# A minibinder for PTS lactose/cellobiose transporter subunit IIA

The binder covers a largely helical surface of *Paenibacillus* PTS lactose/cellobiose transporter subunit IIA, where nonpolar side chains lie among polar and charged ones. It has 66 residues and presents two helices to this surface.

Target sequence: MRENELEENELEENELVAVAMEIILHAGNARKLIDEAFQYAKSGDFTTPKIKMEEANAEIVEAHRAQTKLIQEEARGITHEPSLLFNHAQDTLMIVSSEMQTTKRLIEVLESLM

Starting binder: SAYLIRQIARLAYTVDYLEDYIDDHIDEVENGGGEAADAKAATIDEFRGDIAEAREVMAELLRRLQ

Modelled complex:
Amino acid sequence: MRENELEENELEENELVAVAMEIILHAGNARKLIDEAFQYAKSGDFTTPKIKMEEANAEIVEAHRAQTKLIQEEARGITHEPSLLFNHAQDTLMIVSSEMQTTKRLIEVLESLM
Amino acid sequence: SAYLIRQIARLAYTVDYLEDYIDDHIDEVENGGGEAADAKAATIDEFRGDIAEAREVMAELLRRLQ
Repeated sequence: MRENELEENELEENELVAVAMEIILHAGNARKLIDEAFQYAKSGDFTTPKIKMEEANAEIVEAHRAQTKLIQEEARGITHEPSLLFNHAQDTLMIVSSEMQTTKRLIEVLESLM
Repeated sequence: SAYLIRQIARLAYTVDYLEDYIDDHIDEVENGGGEAADAKAATIDEFRGDIAEAREVMAELLRRLQ
């Protein structure tokens, strides 16, 4: 028996961690873009925010795709130990997604008043 | 089974997020023209695919709970 079994387990663990980190990074990128969009809207620029929010949406969607893929593996009966990192990634994604939706509405209201 | 129910809820949020995007931007496709409208239409088509995929995973999880 060689190290092949340990290497396979390590690769699977690294993929799980990599997906969780990918979700966190995409969510962080989106949050920064959302904040930038709002700052432009506050200054009276309503064209730049649309671009920034679309870029933020692309980041959030990539994170949702990564989440769906990982959950699909569990639906196929692959058992994963609970992961605090993955739970954190999912929480972060939901928080940032909600921040985007709220900020989008705030920008729309601000535009309607100006 | 509580864990699986939570994952179904997470995917339901994904679906809701993508549906909200489509609802908010569909008028730009229907009323707009040119390159920007075409790009938005392509994005919406991609998101419809993402919604379908998420719903298939939710259905599979529901079957495993029964």

All structures and binding outcomes here come from computer prediction, not from measurement. Each step makes substitutions in the binder and is compared with the incumbent, the best design up to that point.

## Around the target's Thr68, Ile71 and Gln101

What happens with Tyr3Asn, Leu11Lys and Glu60Asp together? Tyr3 hydrogen-bonds to the target's Glu74, Leu11 rests on its Thr68 and Ile71, and Glu60 lies against its Ala75.

The variant is expected to be a far weaker binder and is dropped. It has no reliable modelled position on the target. Burying a lysine charge in a nonpolar contact is a plausible cause, though the other substitutions may contribute.

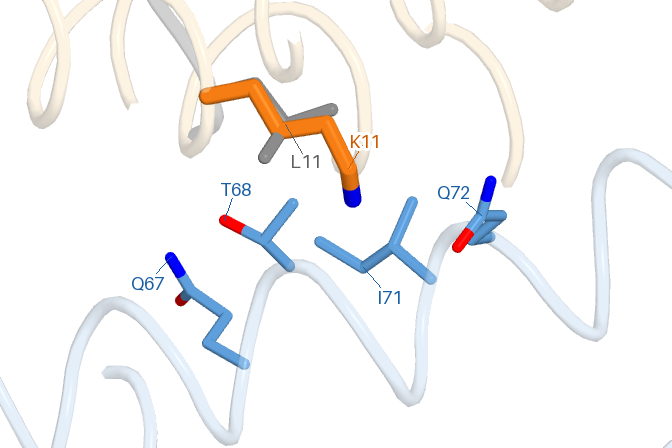
Leu11Lys, laid onto the earlier design's pose near Gln67, Thr68, Ile71 and Gln72, with the old side chain gray, the new one orange and target residues blue. Only one of the repeated predictions is pictured each time, with dashes for its possible hydrogen bonds; the text counts only contacts that most of the models share.

How does Ala54Thr fare, on helix 2 where the alanine only grazes the target's Thr68?

Predicted affinity increases, and this design becomes the incumbent. Thr54 packs against the target's Thr68, while the binder's Glu53 gives up that contact. The slightly larger side chain probably fills a gap that alanine leaves open.

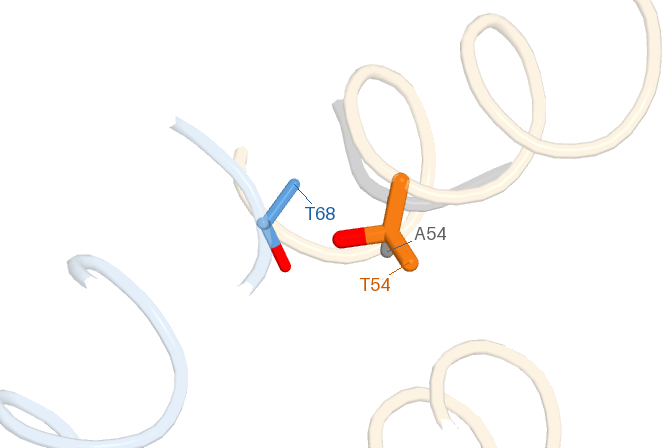
Ala54Thr beside the target's Thr68.

What about Asp20Glu, on helix 1 where the aspartate now just brushes the target's Gln101?

Predicted binding is about the same, so Asp20 stays. The longer glutamate hydrogen-bonds to the target's Gln101 and forms a salt bridge with its Arg105. Such bonds may gain little when water competes for the same groups.

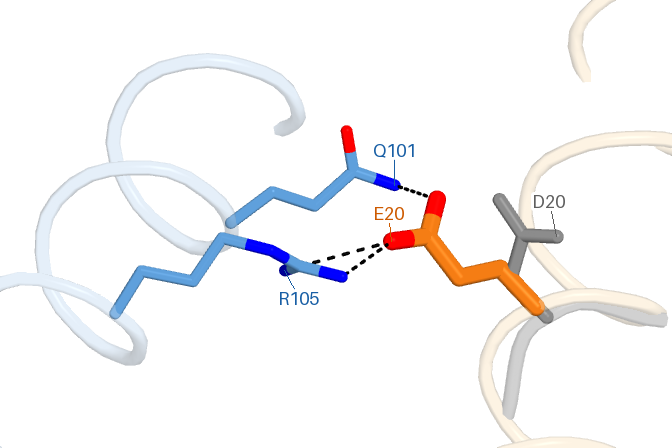
Asp20Glu with the target's Gln101 and Arg105.

## The target's Gln90, Arg65 and Gln72

What comes of Gln7Leu, Arg10Tyr and Val57Thr? Gln7 touches the target's Ile71 and hydrogen-bonds to its Gln90. Arg10 contacts the target's Gln90 and Met94 and pairs with its Asp91, while Val57 sits on its Ile71 and Gln72.

This combination is predicted to bind much more weakly and is discarded. Leu7 packs against the target's Ile71 and Glu74, Tyr10 hydrogen-bonds to its Asp91, and Thr57 to its Gln72. The hydrogen bonds to Gln90 and the salt bridge to Asp91 are gone, which may explain the decline, but no substitution is isolated.

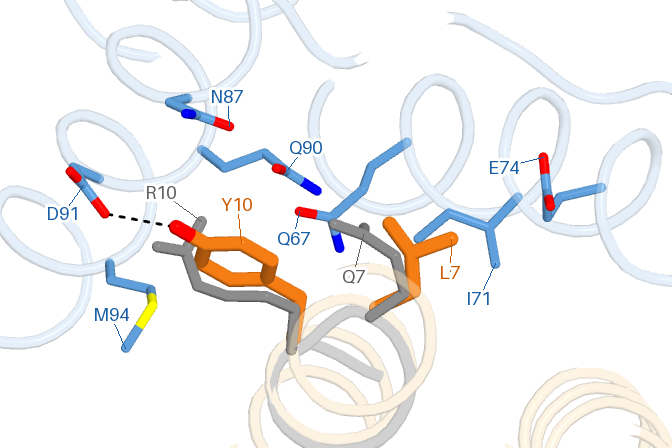
Arg10Tyr and Gln7Leu near the target's Ile71, Glu74, Gln90, Asp91 and Met94.

What does Asp50Asn do, given that the aspartate lies against the target's Arg65 in a salt bridge?

Predicted affinity decreases sharply, and Asp50 is kept. Asn50 still touches the arginine and hydrogen-bonds to it. Since the two side chains are nearly the same shape, the negative charge is probably what matters.

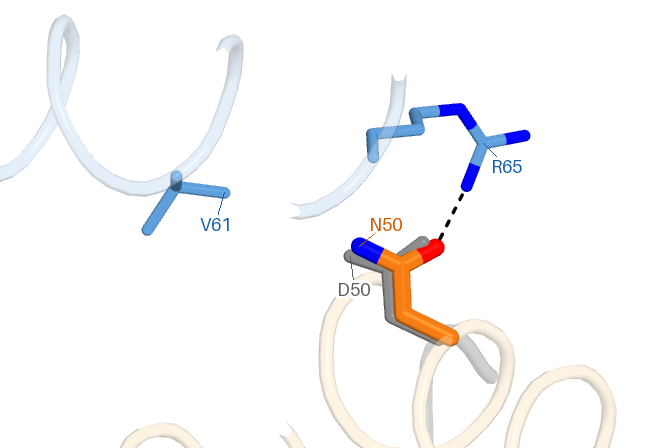
Asp50Asn with the target's Val61 and Arg65.

How does Val57His fare, in place of the valine nestled against the target's Ile71 and Gln72?

It is expected to be a much weaker binder, so valine remains. The prediction finds no dependable placement for the variant. A larger, polar ring probably fits poorly where a compact nonpolar side chain sat.

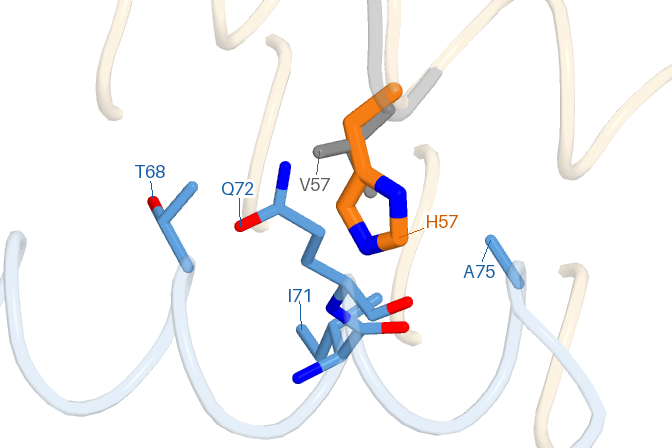
Val57His, laid onto the earlier design's pose, among the target's Thr68, Ile71, Gln72 and Ala75.

## Helix 1 across the target's His64

What follows from Leu11Pro, Tyr17Leu and Tyr21His? Leu11 covers the target's Thr68 and Ile71. Tyr17 hydrogen-bonds to its Asn57 and touches its Ile60 and Ser97, while Tyr21 hydrogen-bonds to its Glu54 and leans on Glu54 and Asn57.

In the prediction the variant scores far below the incumbent and is rejected. Its binding position is uncertain. Proline tends to break helices, and both tyrosine hydroxyls are removed, so several causes are possible.

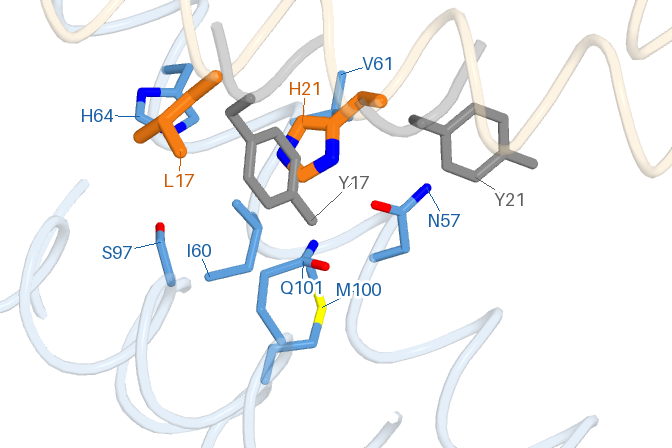
Tyr17Leu and Tyr21His near the target's Asn57, Ile60, Val61, His64 and Ser97.

And Thr14Phe, where the threonine touches the target's His64 and hydrogen-bonds to both His64 and Gln67?

The variant is predicted to bind more tightly and becomes the incumbent. Phe14 packs against the target's Val61 and His64, and this broader nonpolar contact probably outweighs the lost hydrogen bonds. The binder's Thr54 is retained, though it no longer packs on the target's Thr68.

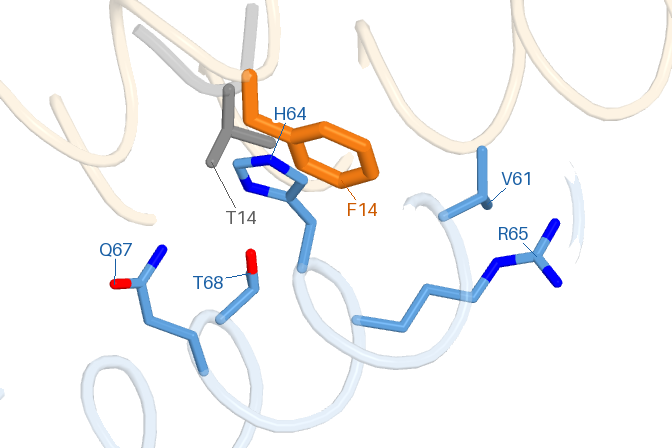
Thr14Phe among the target's Val61, His64, Arg65, Gln67 and Thr68.

What is the effect of Gln7Leu, Arg10His and Tyr13Trp? Gln7 meets the target's Ile71 and Gln90, Arg10 its Gln90 and Asp91, and Tyr13 its His64, Met94 and Ser97.

Predicted affinity decreases steeply, and the incumbent stands. Trp13 keeps the tyrosine's partners. Leu7 loses the hydrogen bond to the target's Gln90, and His10 loses the salt bridge to its Asp91, although the binder's Arg6 takes up both roles. Gln7Leu appears in both large declines involving position 10, making it a suspect without proving it responsible.

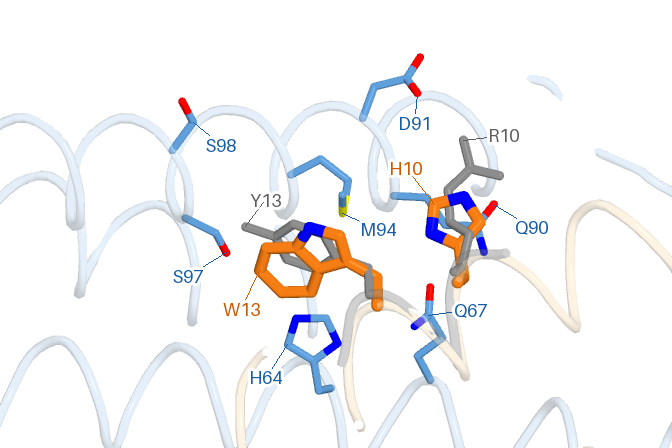
Tyr13Trp and Arg10His near the target's His64, Gln90, Asp91, Met94 and Ser97.

How do Arg10Ala, Tyr13Gln and Phe14Trp fare? Arg10 pairs with the target's Asp91, Tyr13 lies on its His64, Met94 and Ser97, and Phe14 on its Val61 and His64.

The variant is expected to bind about as well as the incumbent and is not adopted. Ala10 and Gln13 hardly reach the target, while Trp14 keeps the phenylalanine's partners and the binder's Arg6 engages the target's Asn87. Gains may offset losses, but Arg10 and Tyr13 appear replaceable in this combination.

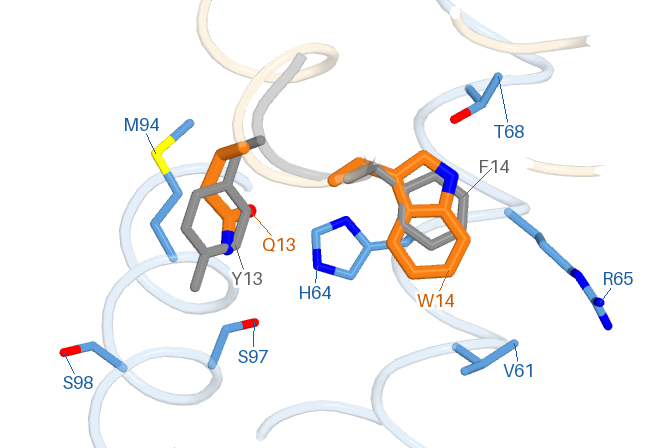
Phe14Trp and Tyr13Gln near the target's Val61, His64, Met94 and Ser97.

What about Tyr17Val, His25Asn and Glu60Gln? Tyr17 hydrogen-bonds to the target's Asn57 and packs against Asn57 and Ile60, His25 grazes its Lys104, and Glu60 touches its Ala75.

This design is predicted to bind more weakly and is set aside. Val17 and Gln60 make only marginal contact, and Asn25 makes none that lasts. Losing the tyrosine's reach is a likely factor, though its share cannot be separated.

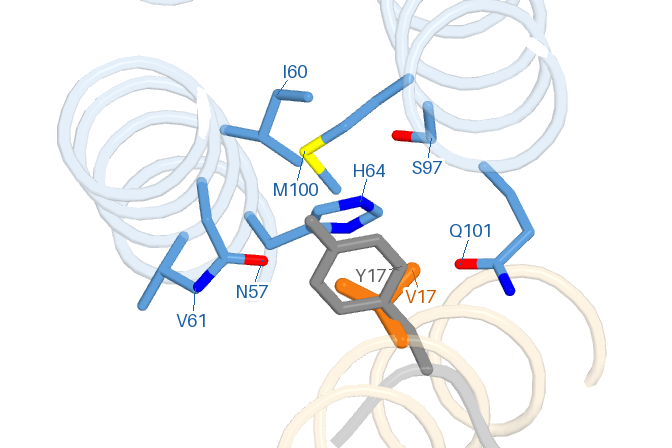
Tyr17Val near the target's Asn57, Ile60, His64 and Ser97.

## The margins of the interface

What does Glu19Arg do at a helix 1 position with no lasting target contact?

Predicted affinity is essentially unchanged, and Glu19 stays. Arginine also remains clear of the target, which probably explains why reversing the charge matters so little.

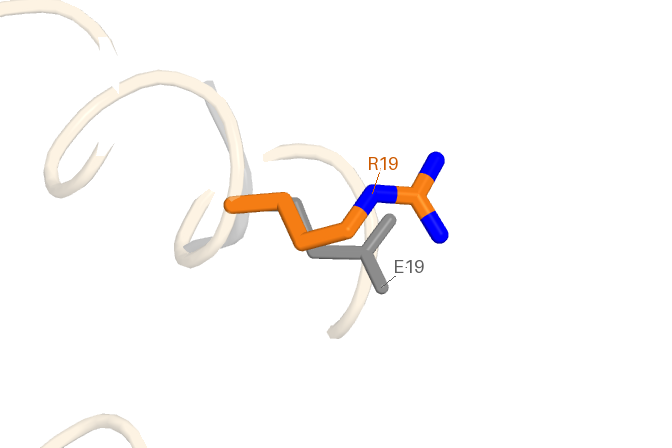
Glu19Arg, with no target residue close enough to be drawn.

How about Glu53Ile, where the glutamate skims the target's Gln72?

The prediction puts the variant level with the incumbent, so it is not carried forward. Ile53 finds no steady partner on the target, suggesting that this position contributes little with either side chain.

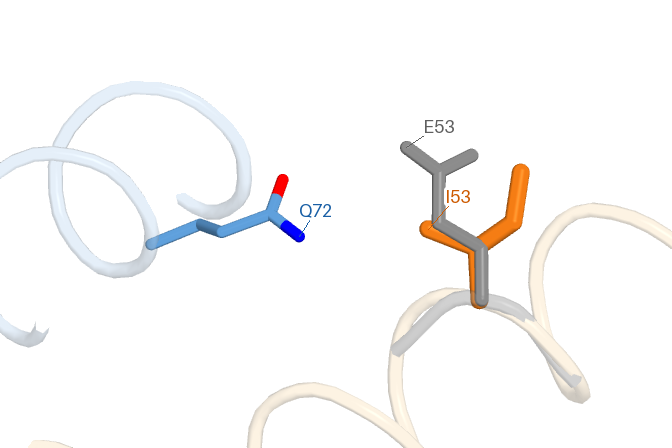
Glu53Ile near the target's Gln72.

And His25Phe, replacing a histidine in faint contact with the target's Lys104?

The variant is expected to be a weaker binder, and His25 is retained. Phe25 only brushes the target's Glu54 and Lys104. A nonpolar ring may suit these charged neighbors poorly, but such light contacts do not really explain the result.

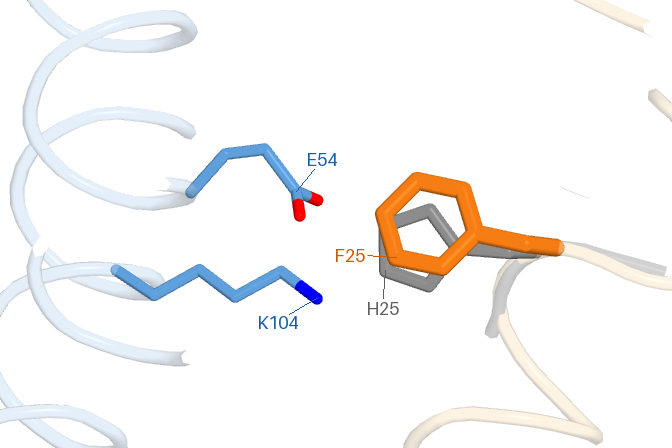
His25Phe with the target's Glu54 and Lys104.

## Around the target's Val61, Ile71 and Glu54

What happens with Phe47Leu, where the helix 2 ring rests on the target's Val61?

Predicted affinity decreases, so phenylalanine stays. Leu47 still touches the target's Val61, but the binder's Tyr13 loses its packing against the target's His64. The smaller side chain may fill the space less well and let the interface shift.

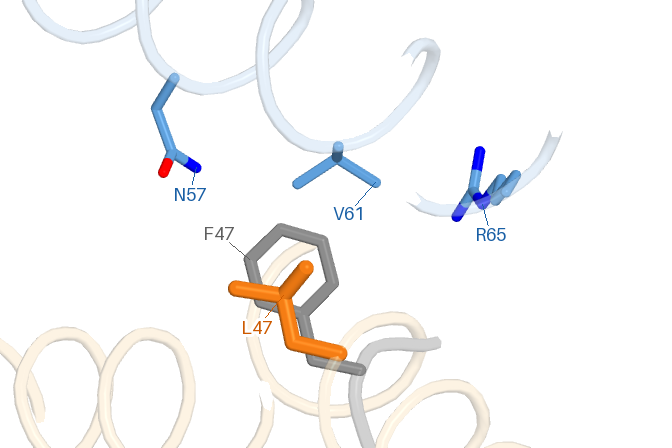
Phe47Leu with the target's Asn57, Val61 and Arg65.

What comes of Leu4Ile, Gln7Asp and Arg10Leu? Leu4 grazes the target's Glu74, Gln7 contacts its Ile71 and Gln90, and Arg10 its Gln90 and Asp91.

The variant scores below the incumbent in predicted binding and is dropped. Ile4 has no steady contact, and Leu10 trades the salt bridge for packing against the target's Gln67 and Met94. Asp7 loses the hydrogen bond to the target's Gln90 and brings a negative charge near its Glu74, either of which could contribute.

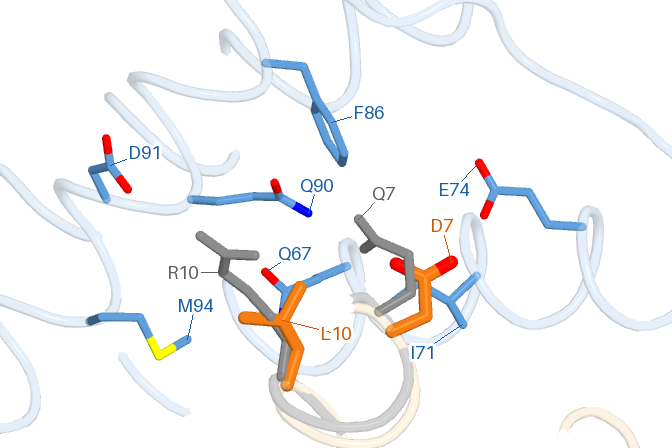
Arg10Leu and Gln7Asp near the target's Gln67, Ile71, Glu74, Gln90, Asp91 and Met94.

How do Ala9Arg, Lys40Leu and Phe47Tyr fare? Ala9 has no lasting target contact, Lys40 forms a salt bridge with the target's Glu54, and Phe47 rests on its Val61.

Together they are predicted to bind more tightly, and all pass into the new incumbent. Tyr47 keeps the contact with the target's Val61 and adds a hydrogen bond to its Asn57, while Arg9 and Leu40 make no steady contact. The added hydroxyl is a plausible explanation, but it is not tested alone.

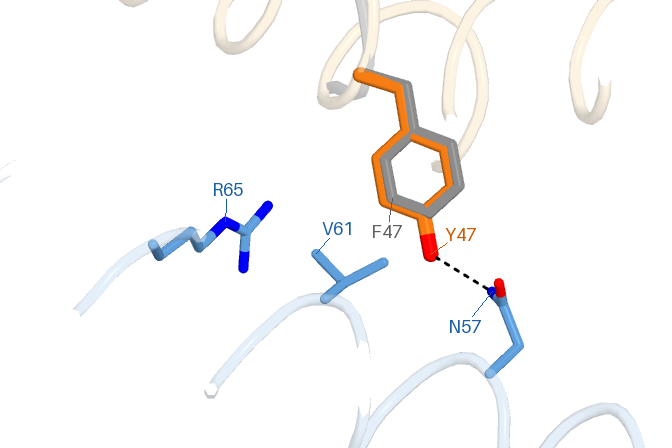
Phe47Tyr with the target's Asn57, Val61 and Arg65.

What does Tyr21Lys do, where the tyrosine hydrogen-bonds to the target's Glu54 and lies against Glu54 and Asn57?

The variant is predicted to bind more weakly, and Tyr21 stays. Lys21 still touches the target's Asn57, but forms no salt bridge with its Glu54 and sits near its Lys104. Lost ring contact and repulsion between like charges probably both count.

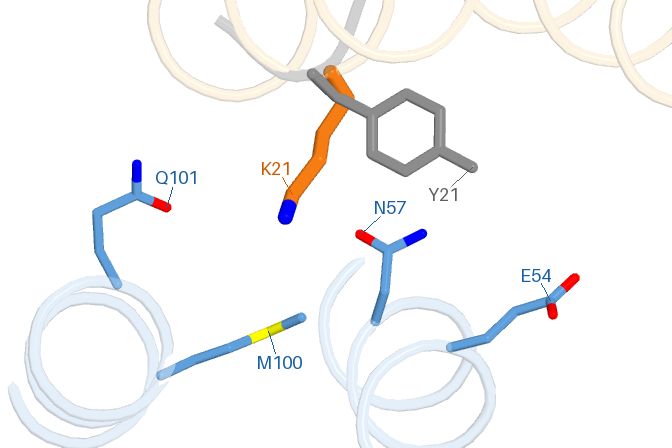
Tyr21Lys with the target's Glu54, Asn57, Met100 and Gln101.

## What this target wants from a binder

The best design overall carries Ala9Arg, Thr14Phe, Lys40Leu, Phe47Tyr and Ala54Thr. It is expected to be a far stronger binder than the starting design, and its interface is modelled with confidence.

Final binder: SAYLIRQIRRLAYFVDYLEDYIDDHIDEVENGGGEAADALAATIDEYRGDIAETREVMAELLRRLQ

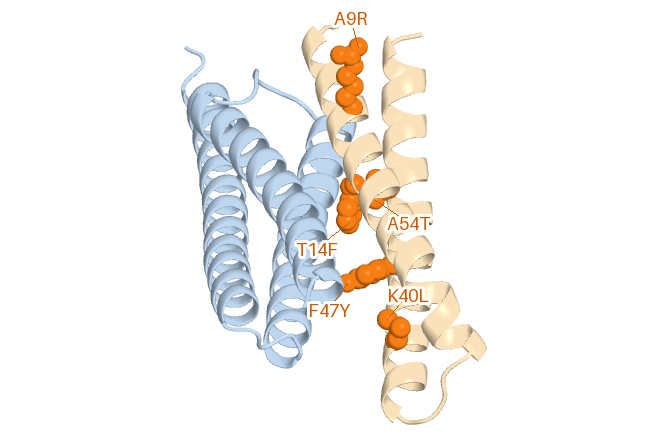
The whole final complex, with the target pale blue, the binder pale orange and side chains that differ from the start as orange spheres.

The predictions favor aromatic side chains at binder positions 14 and 47, over the target's Val61 and His64, with Tyr47 also reaching its Asn57. They favor a negative charge at binder position 50 against the target's Arg65, and Tyr21 against its Glu54 and Asn57. Near the target's Thr68 and Ile71, they favor the compact Val57 and, in that setting, threonine over alanine at binder position 54.

Keeping the binder's Gln7, Leu11 and Tyr17 also looks prudent, although the evidence comes only from combined substitutions. Its positions 19, 20 and 53 tolerate the changes tried, and new polar bonds do not guarantee higher predicted affinity.

The predictions argue against neutralizing the binder's Asp50, putting histidine at 57, shrinking the ring at 47 to leucine, or placing phenylalanine at 25. They also disfavor lysine at 21, where it approaches a like charge on the target.